# Mutating a nanobody against a bacterial anti-sigma factor antagonist

The surface this nanobody covered on its target, a bacterial anti-sigma factor antagonist, was mostly helical. A helix bearing hydrophobic and basic side chains formed one side, and a largely nonpolar stretch of helix and turn formed the other. All structures and binding effects here were predicted by computation, and none was measured.

Target sequence: MELRTTLNDTEMTIALSGELNTLTSPKLAAEIAAHIERINSLIMDFKECDYVSSAGIRVLLSTFKTLKKKQGNMQLINIGENFKEVLDATGLDAVFGLI

Starting nanobody: QVQLVESGGGLVQPGGSLRLSCAASGFTFSKYSMNWVRQPPGKGLEWVSGIDRISFLTTYADSVEGRFTIIRDNDKKMVYLQMTSLKTEDTAVYYCAKDEPGGFKGFLGDPPIYSEGQGTQVTVSS

Predicted structure:
């Protein structure tokens, strides 16, 4: 899994490429942790990442919680069919504001 | 009307194990995320654990992670809390609680209290 990070003022965009699974989730968590105190907006781009395990979703939820506590926001964009199916089945699409 | 009936509590020594059960009725159980919350003596409610409607993701308070496991059975309309390595600070009345449909409000720090159950007492004492 590869990460491309872009910062614009207090808004960060992370583009994911590959699978977000148990082995790759720590890499995402570390990248977020390195910047989380300086940002108030995070955009997660899933254009090249359609597989997200429960470990990956746990990182996303924890990040969502952290940003919510500081009055920031988190968006998930370019969600593929497989990831969307998981979000629909769990109901997490409502949590992340996708519906 | 929504009913949540907790059971399985008891007196146990530190390091021991218990399994709590919650029987749900009066709502479409499989549509809702479910939580365990607890009330230690003289304190307010504390969120413990949550599970989404298809058991894809389980979440835990830092104080119980690695020791507690939340489980649900949508066919039986049951939620369980398997507790191991119990500590005296785990002493509390435990309640199961309905979240919003697809919600994770317990984990996110806005726990809705939709429980009308009596709870089940867990006492951890040497």
């Amino acid at each position: 899994m590869e990460l491309r990070t872009t910062l614009n003022d207090t808004e960060m965009t992370i583009a994911l490429s590959g699978e977000l699974n148990t082995l790759t989730s720590p890499k995402l968590a570390a990248e977020i942790a390195a910047h989380i105190e300086r940002i108030n907006s995070l955009i997660m781009d899933f254009k090249e990442c359609d597989y997200v395990s429960s470990a990956g979703i746990r990182v996303l939820l924890s990040t969502f919680k952290t940003l919510k506590k500081k009055q920031g926001n988190m968006q998930l964009i370019n969600i593929g069919e497989n990831f969307k199916e998981v979000l629909d089945a769990t109901g997490l699409d409502a949590v992340f504001g996708l519906i | 009307q929504v009913q949540l009936v907790e059971s399985g509590g008891g007196l146990v020594q530190p390091g021991g194990s218990l399994r709590l059960s919650c029987a749900a009725s009066g709502f479409t159980f499989s549509k809702y995320s479910m939580n365990w919350v607890r009330q230690p003596p003289g304190k307010g409610l504390e969120w413990v654990s949550g599970i989404d409607r298809i058991s894809f993701l389980t979440t835990y308070a830092d104080s119980v992670e690695g020791r507690f496991t939340i489980i649900r059975d949508n066919d039986k309309k049951m939620v369980y809390l398997q507790m191991t390595s119990l500590k005296t600070e785990d002493t509390a009345v435990y309640y199961c609680a309905k979240d919003e449909p697809g919600g994770f409000k317990g984990f996110l720090g806005d726990p809705p209290i939709y429980s009308e159950g009596q709870g089940t007492q867990v006492t951890v004492s040497s």

Numbering runs sequentially along each chain, without an antibody scheme. The nanobody began with its second binding loop, CDR2, against target Ser53 to Arg58 and the region around Thr90, and its third, CDR3, along target Leu61 to Lys68. Each mutant was made from, and compared with, the best design so far, called the reference.

## R53N+G102A+G109R

In CDR2, Arg53 hydrogen-bonded to the backbone of target Asp88 and Ala89 and rested on Thr90. In CDR3, Gly102 grazed target Thr90, Gly91 and Val95, and Gly109 grazed Lys65. With R53N+G102A+G109R, the binder was expected to bind far less tightly. No reliable complex emerged, so the loss of arginine could not be separated from the replacement of either flexible glycine.

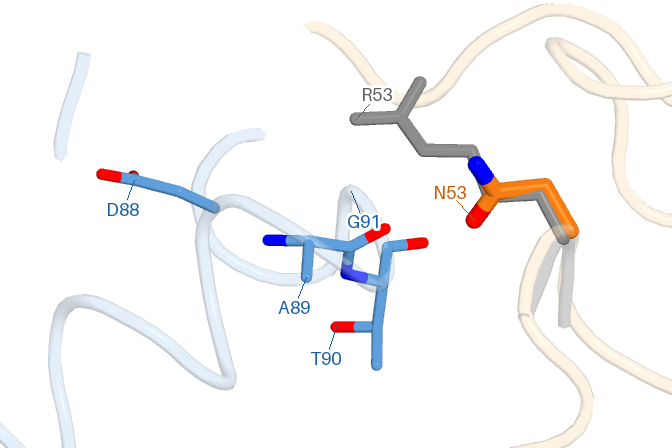
R53N overlaid on the earlier pose, with the old side chain gray, the new one orange, and target Asp88, Ala89, Thr90 and Gly91 blue. Only one of the repeated predictions is pictured each time, with dashes for its possible hydrogen bonds; the text counts only contacts that most of the models share.

## G103T

Gly103 of CDR3 only brushed target Val95. Introduced into the reference, G103T produced essentially no change in predicted binding and was not kept. Threonine made the same marginal contact, while binder Phe107 stopped packing against target Lys65. There seemed to be room for a small side chain, but little for it to do.

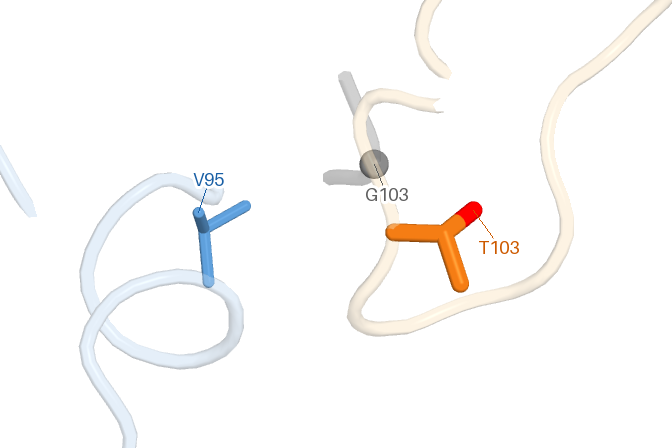
G103T beside target Val95.

## F104M+D110E+Y114I

Within CDR3, Phe104 lay on target Leu61 and Leu92, Asp110 formed a salt bridge with Lys68, and Tyr114 had no lasting contact. Predicted binding after F104M+D110E+Y114I was about the same, and the reference stood. Methionine settled on target Leu92 and Val95, while neither Glu110 nor Ile114 engaged the target. One hydrophobic residue may have stood in for another at 104, although opposing effects could also have cancelled.

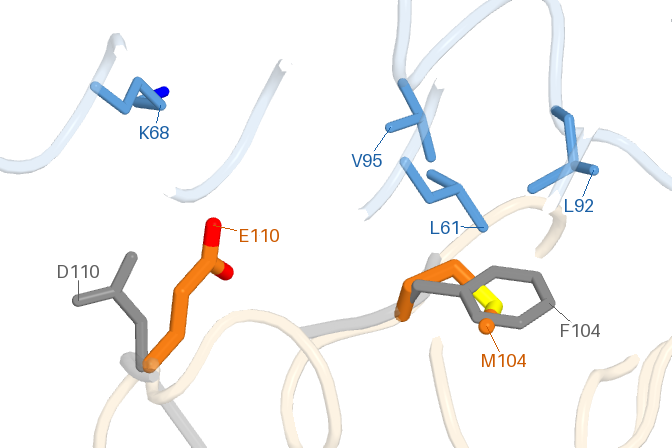
F104M and D110E with target Leu61, Lys68, Leu92 and Val95.

## F107Y

Phe107 of CDR3 sat against target Leu61, Ser62 and Lys65, its backbone hydrogen-bonded to the lysine. The binder was altered by F107Y, and its modelled grip tightened, making this the new reference. Tyrosine kept the hydrogen bond and the packing on Leu61 and Lys65, but left Ser62. Its hydroxyl may have suited the polar edge of this hydrophobic patch, though no new contact explained the gain.

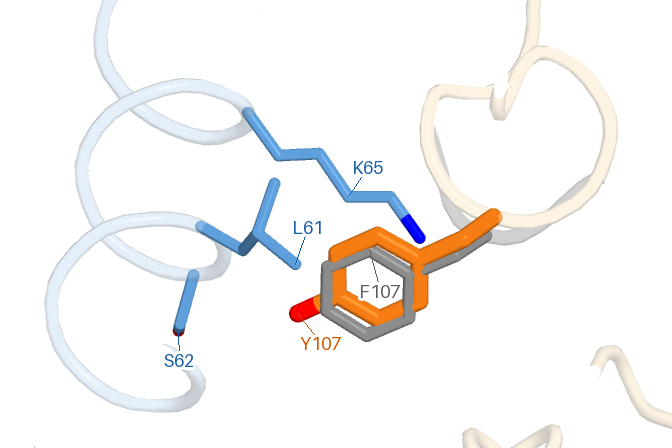
F107Y with target Leu61, Ser62 and Lys65.

## S33F

Ser33, in CDR1, made no persistent contact with the target. Judged against the reference, the S33F mutant's predicted hold was firmer, and the mutation was carried forward. The ring reached target Thr90, Gly91, Leu92 and Val95, probably burying nonpolar surface that serine was too short to cover. Main-chain hydrogen bonds also appeared from binder Arg53 to target Thr90 and from binder Gly102 to target Val95, while Arg53 gave up its bond to Ala89.

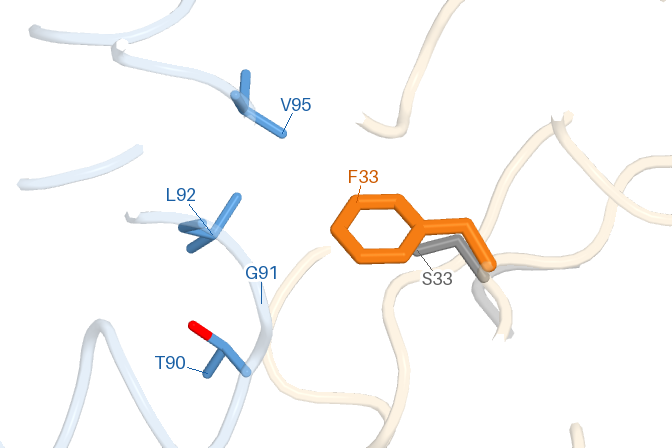
S33F with target Thr90, Gly91, Leu92 and Val95.

## D52L+R53S+F56Q

In CDR2, Asp52 and Arg53 leaned on target Thr90, with Arg53 also bonding to the backbone of Asp88 and Thr90. Binder Phe56 nestled among target Ser53, Ser54, Ile57, Val86 and Thr90. With D52L+R53S+F56Q, the nanobody was expected to bind much more weakly. It could not be placed with confidence. The changes probably undermined the fit around Thr90, but none could be singled out.

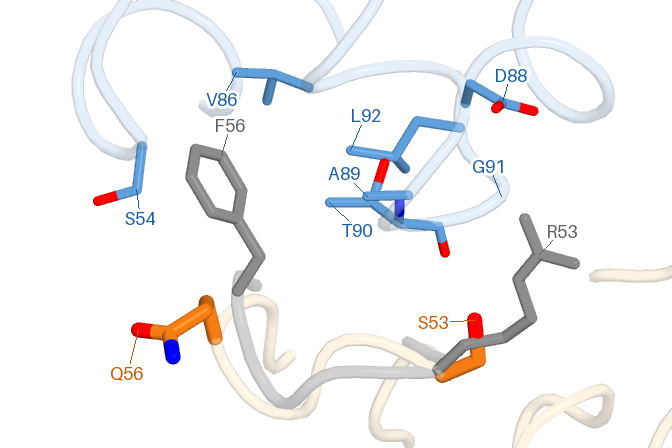
F56Q and R53S overlaid on the earlier pose, with target Ser54, Val86 and Asp88 to Leu92.

## F56H

Binder Phe56 spanned both sides of the site, from target Ile57 to Val86 and Thr90. Introduced alone, F56H produced a large loss in predicted binding. The bound position became uncertain. Histidine is aromatic but smaller and more polar, which suggested that this pocket needed hydrophobic bulk more than simply a flat ring.

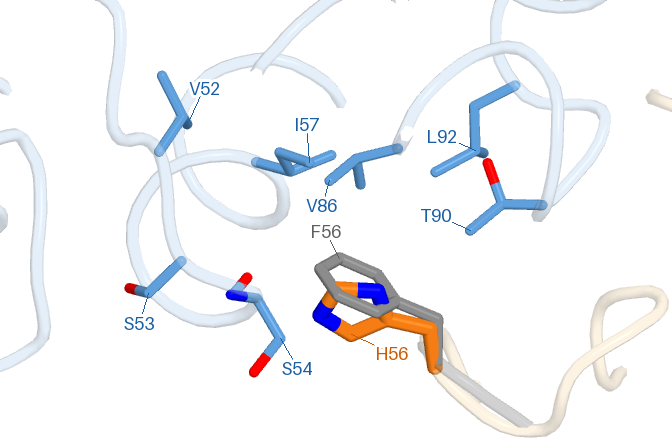
F56H overlaid on the earlier pose, among target residues including Ser53, Ser54, Ile57, Val86 and Thr90.

## R53W+L57S+L108W

Binder Arg53 engaged target Asp88 and Thr90, its CDR2 neighbour Leu57 lay against target Arg58, and Leu108 of CDR3 touched target Phe64, Lys65 and Lys68. Computed binding after R53W+L57S+L108W was far weaker. There was no dependable structure to interpret. The tryptophans might have crowded the interface, or serine might have removed useful packing.

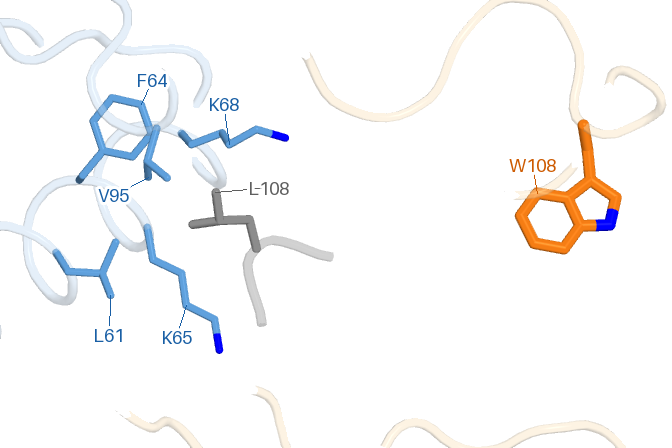
L108W overlaid on the earlier pose, with target Leu61, Phe64, Lys65, Lys68 and Val95.

## G103L

Binder Gly103 still made only glancing contact with target Val95. It was changed by G103L, and the predicted grip loosened greatly. Leucine gained no real packing, and the main-chain bond between binder Arg53 and target Thr90 disappeared. Since threonine had been tolerated in the starting design, glycine itself was perhaps not essential. The larger leucine may have disturbed a region that now also held binder Phe33.

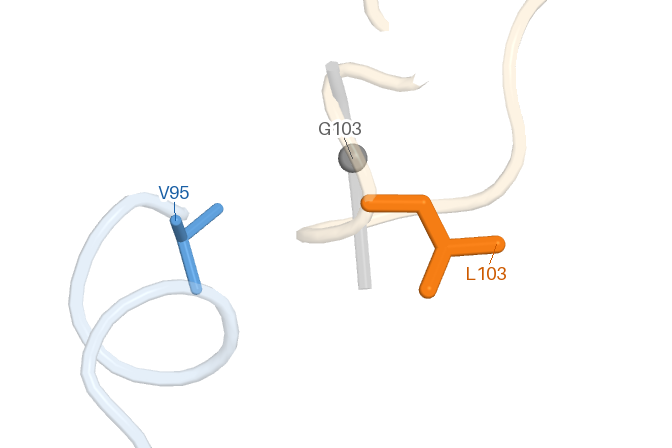
G103L beside target Val95.

## Y107W

Binder Tyr107 covered target Leu61 and Lys65 and bonded to the latter through its backbone. Against the reference, the Y107W mutant's modelled hold was much looser. Tryptophan retained the hydrogen bond and Leu61, but packed on Ser62 in place of Lys65. That small shift hardly explained so large a loss, though the indole may have been too bulky to sit comfortably on the helix.

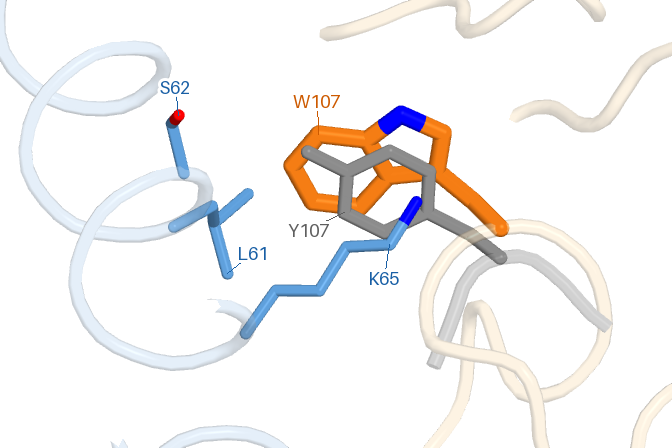
Y107W with target Leu61, Ser62 and Lys65.

## R53S

Binder Arg53 bonded to the backbone of target Asp88 and Thr90 and packed against the threonine. With R53S alone, the binder was expected to bind far less tightly. Serine kept no stable contact, and binder Phe33 lost touch with target Val95. Even the main-chain bond went, suggesting that a long side chain helped to seat the loop.

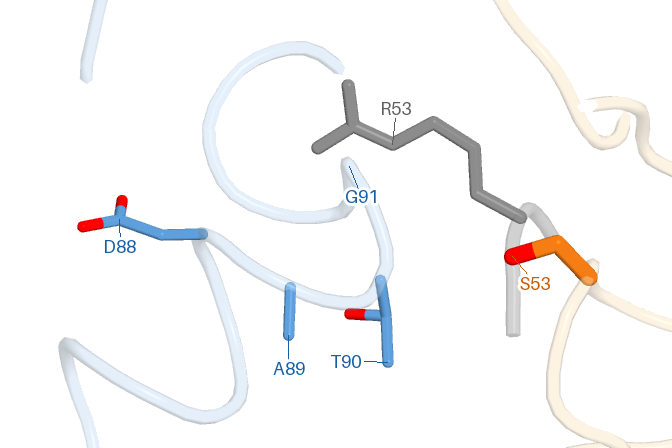
R53S with target Asp88, Ala89, Thr90 and Gly91.

## L57I+T58D+P111G

In CDR2, Leu57 packed against target Arg58 and the backbone of Thr58 hydrogen-bonded to it, while Pro111 of CDR3 had no regular partner. Introduced together, L57I+T58D+P111G produced a gain in predicted binding, and this mutant became the reference.

Binder Ile57 touched target Ser54 and Ile57 as well as Arg58. Binder Asp58 kept the backbone bond and added a salt bridge to that arginine. Gly111 stayed off the target, but its neighbour Asp110 now also packed against target Lys68. Charge pairing and broader packing were both plausible contributors, although no mutation was tested alone.

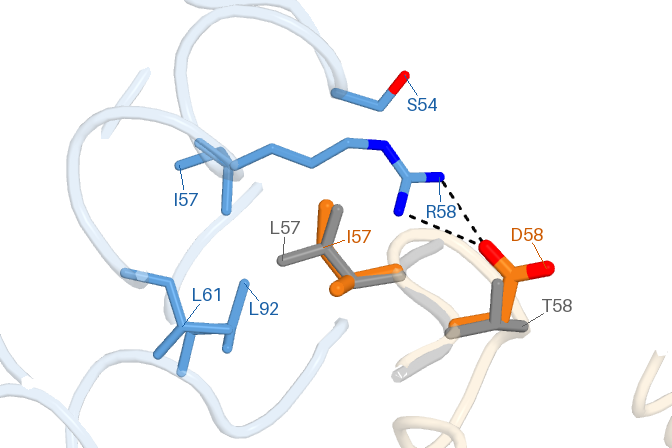
L57I and T58D with target Ser54, Ile57, Arg58, Leu61 and Leu92.

## D110E

Binder Asp110 held target Lys68 through both packing and a salt bridge. Predicted binding after D110E was much weaker. Glutamate, with the same charge and an extra methylene, made no lasting contact, so the pairing probably depended on reach. The mutation had also broken the bridge in F104M+D110E+Y114I without net cost. Its companions there may have compensated, or the bridge may have mattered more in the later design.

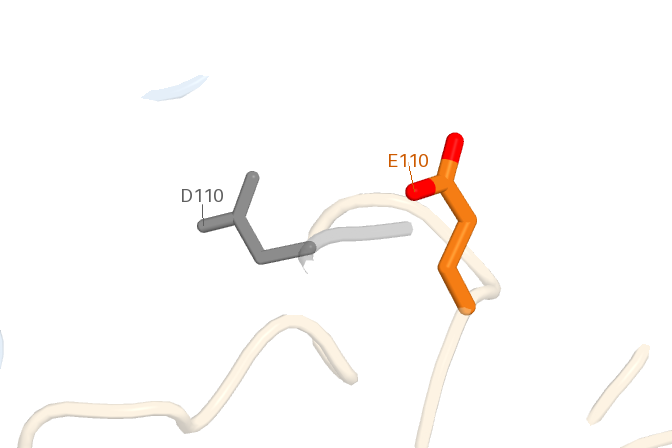
D110E, with the old binder overlaid on the new pose and no target residue near enough to draw.

## R53L

By this stage, binder Arg53 had only its packing and main-chain bond with target Thr90. The nanobody was altered by R53L, and its computed grip loosened. Leucine preserved those contacts and reached target Gly91, which may explain why it cost less than serine had.

CDR3 rearranged, however. Gly102 lost its bond to target Val95, and Phe104 moved from target Leu61 and Leu92 to Ala94. New packing of binder Tyr107 on Leu92 and binder Leu108 on Val95 apparently did not make up the difference.

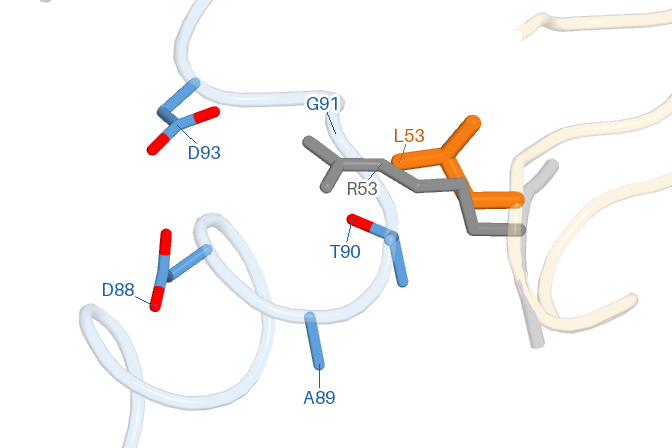
R53L with target Asp88 to Gly91 and Asp93.

## I54W

Ile54 of CDR2 rested on target Ala89 and Thr90. Compared with the reference, the I54W mutant's predicted hold was far looser. Both Trp54 and binder Arg53 gained hydrogen bonds to the backbone of Ala89, but binder positions 52, 53 and 54 all lost their contacts with Thr90. The large ring probably levered the loop off the threonine, at a cost the new bonds could not repay.

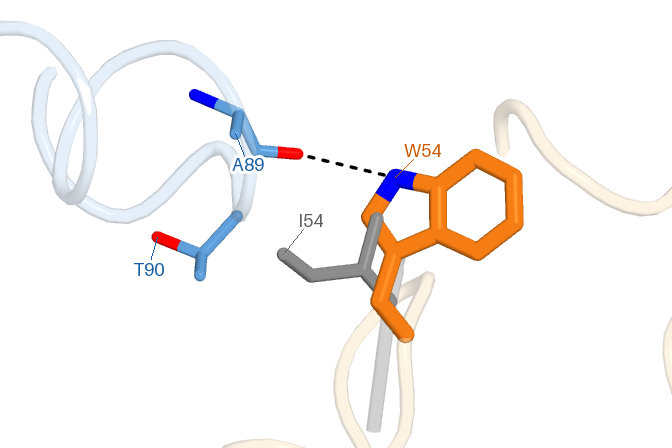
I54W with target Ala89 and Thr90.

## Y107Q

The ring of binder Tyr107 lay across target Leu61 and Lys65. With Y107Q, the binder was expected to bind much less tightly. Glutamine kept the backbone hydrogen bond to Lys65 but none of the packing. Taken with phenylalanine and tryptophan, this pointed to a site suited to a single aromatic ring.

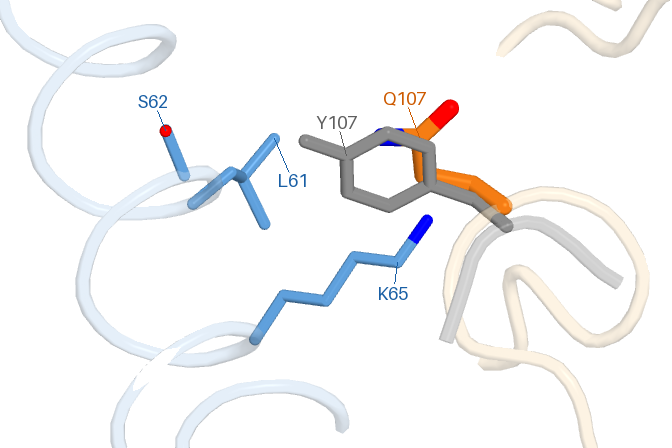
Y107Q with target Leu61, Ser62 and Lys65.

## I54R

Binder Ile54 presented a compact, branched surface to target Ala89 and Thr90. Placed in the reference, I54R produced a large loss in modelled binding. Arginine touched only Ala89. Farther away, binder Gly102 lost its bond to target Val95, and binder Asp110 its packing on Lys68. As with tryptophan, a longer side chain seemed unable to reproduce the fit against Thr90.

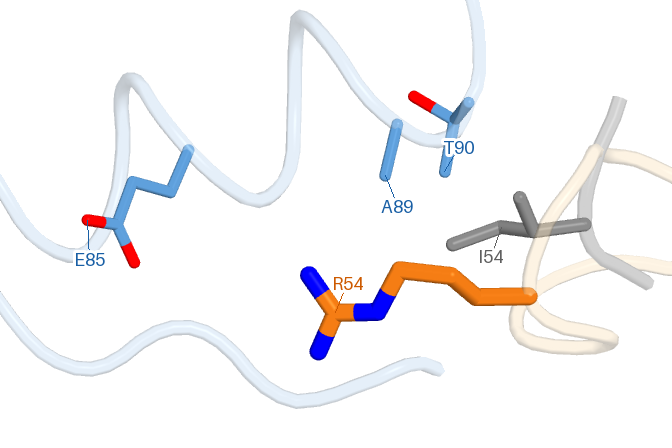
I54R with target Glu85, Ala89 and Thr90.

## D52S

Asp52 of CDR2 sat against target Thr90. Predicted binding after D52S was far weaker. Serine still touched Thr90, and the only contact lost was between binder Phe56 and target Ser53. The contacts did not account for the size of the effect, although aspartate may have helped to shape the loop.

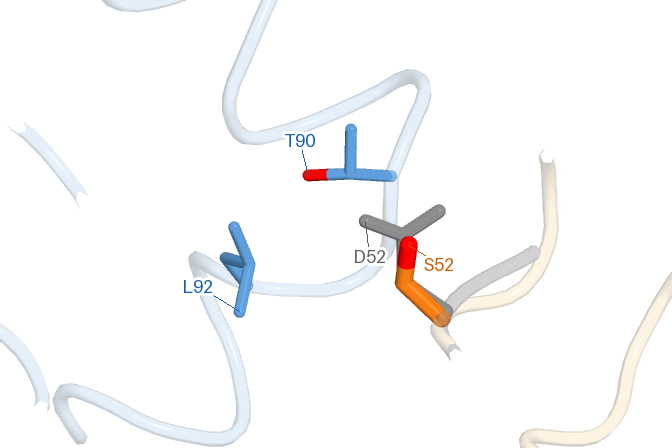
D52S with target Thr90 and Leu92.

## S33F+L57I+T58D+F107Y+P111G

The best design carried S33F+L57I+T58D+F107Y+P111G. It was predicted to bind far better than the starting nanobody, and its interface was modelled with confidence.

Final nanobody: QVQLVESGGGLVQPGGSLRLSCAASGFTFSKYFMNWVRQPPGKGLEWVSGIDRISFIDTYADSVEGRFTIIRDNDKKMVYLQMTSLKTEDTAVYYCAKDEPGGFKGYLGDGPIYSEGQGTQVTVSS

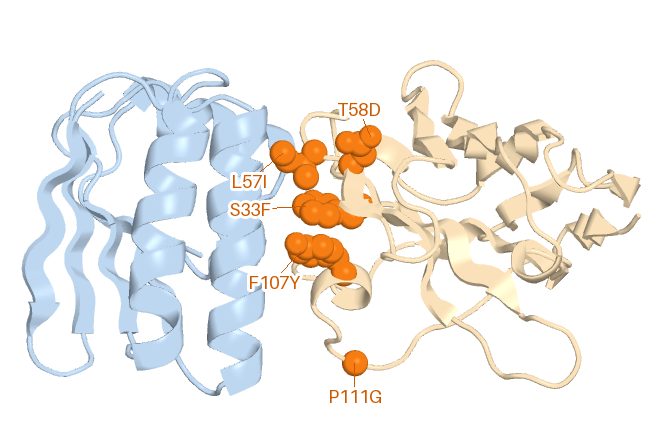
The whole final complex, with the target pale blue, the binder pale orange and the side chains that differ from the start as orange spheres.

## What the target wanted from a binder

The predictions favored well-fitted hydrophobic cover from target Thr90 to Val95. That meant phenylalanine at binder position 33, compact isoleucine at 54, and phenylalanine at 56 to span the gap to the opposite helix. Binder Asp52 and Arg53 completed the fit around Thr90 and outperformed every replacement tried. Binder Phe104 covered target Leu61, Leu92 and Val95, and methionine was tolerated there in one combination.

Along the basic helix, they favored tyrosine at binder position 107 against target Leu61 and Lys65, with binder Leu108 beside it on Phe64. Aspartates at binder positions 58 and 110 paired with target Arg58 and Lys68, although binder Ile57, Asp58 and Gly111 were supported only as a group.

The changes they disfavored were tryptophan at 54 or 107, leucine at 103, arginine at 54, histidine at 56, glutamine at 107, and shortening 52 or 53 to serine. Even lengthening Asp110 to glutamate was costly on its own, so side-chain size and reach appeared to matter as much as chemical class.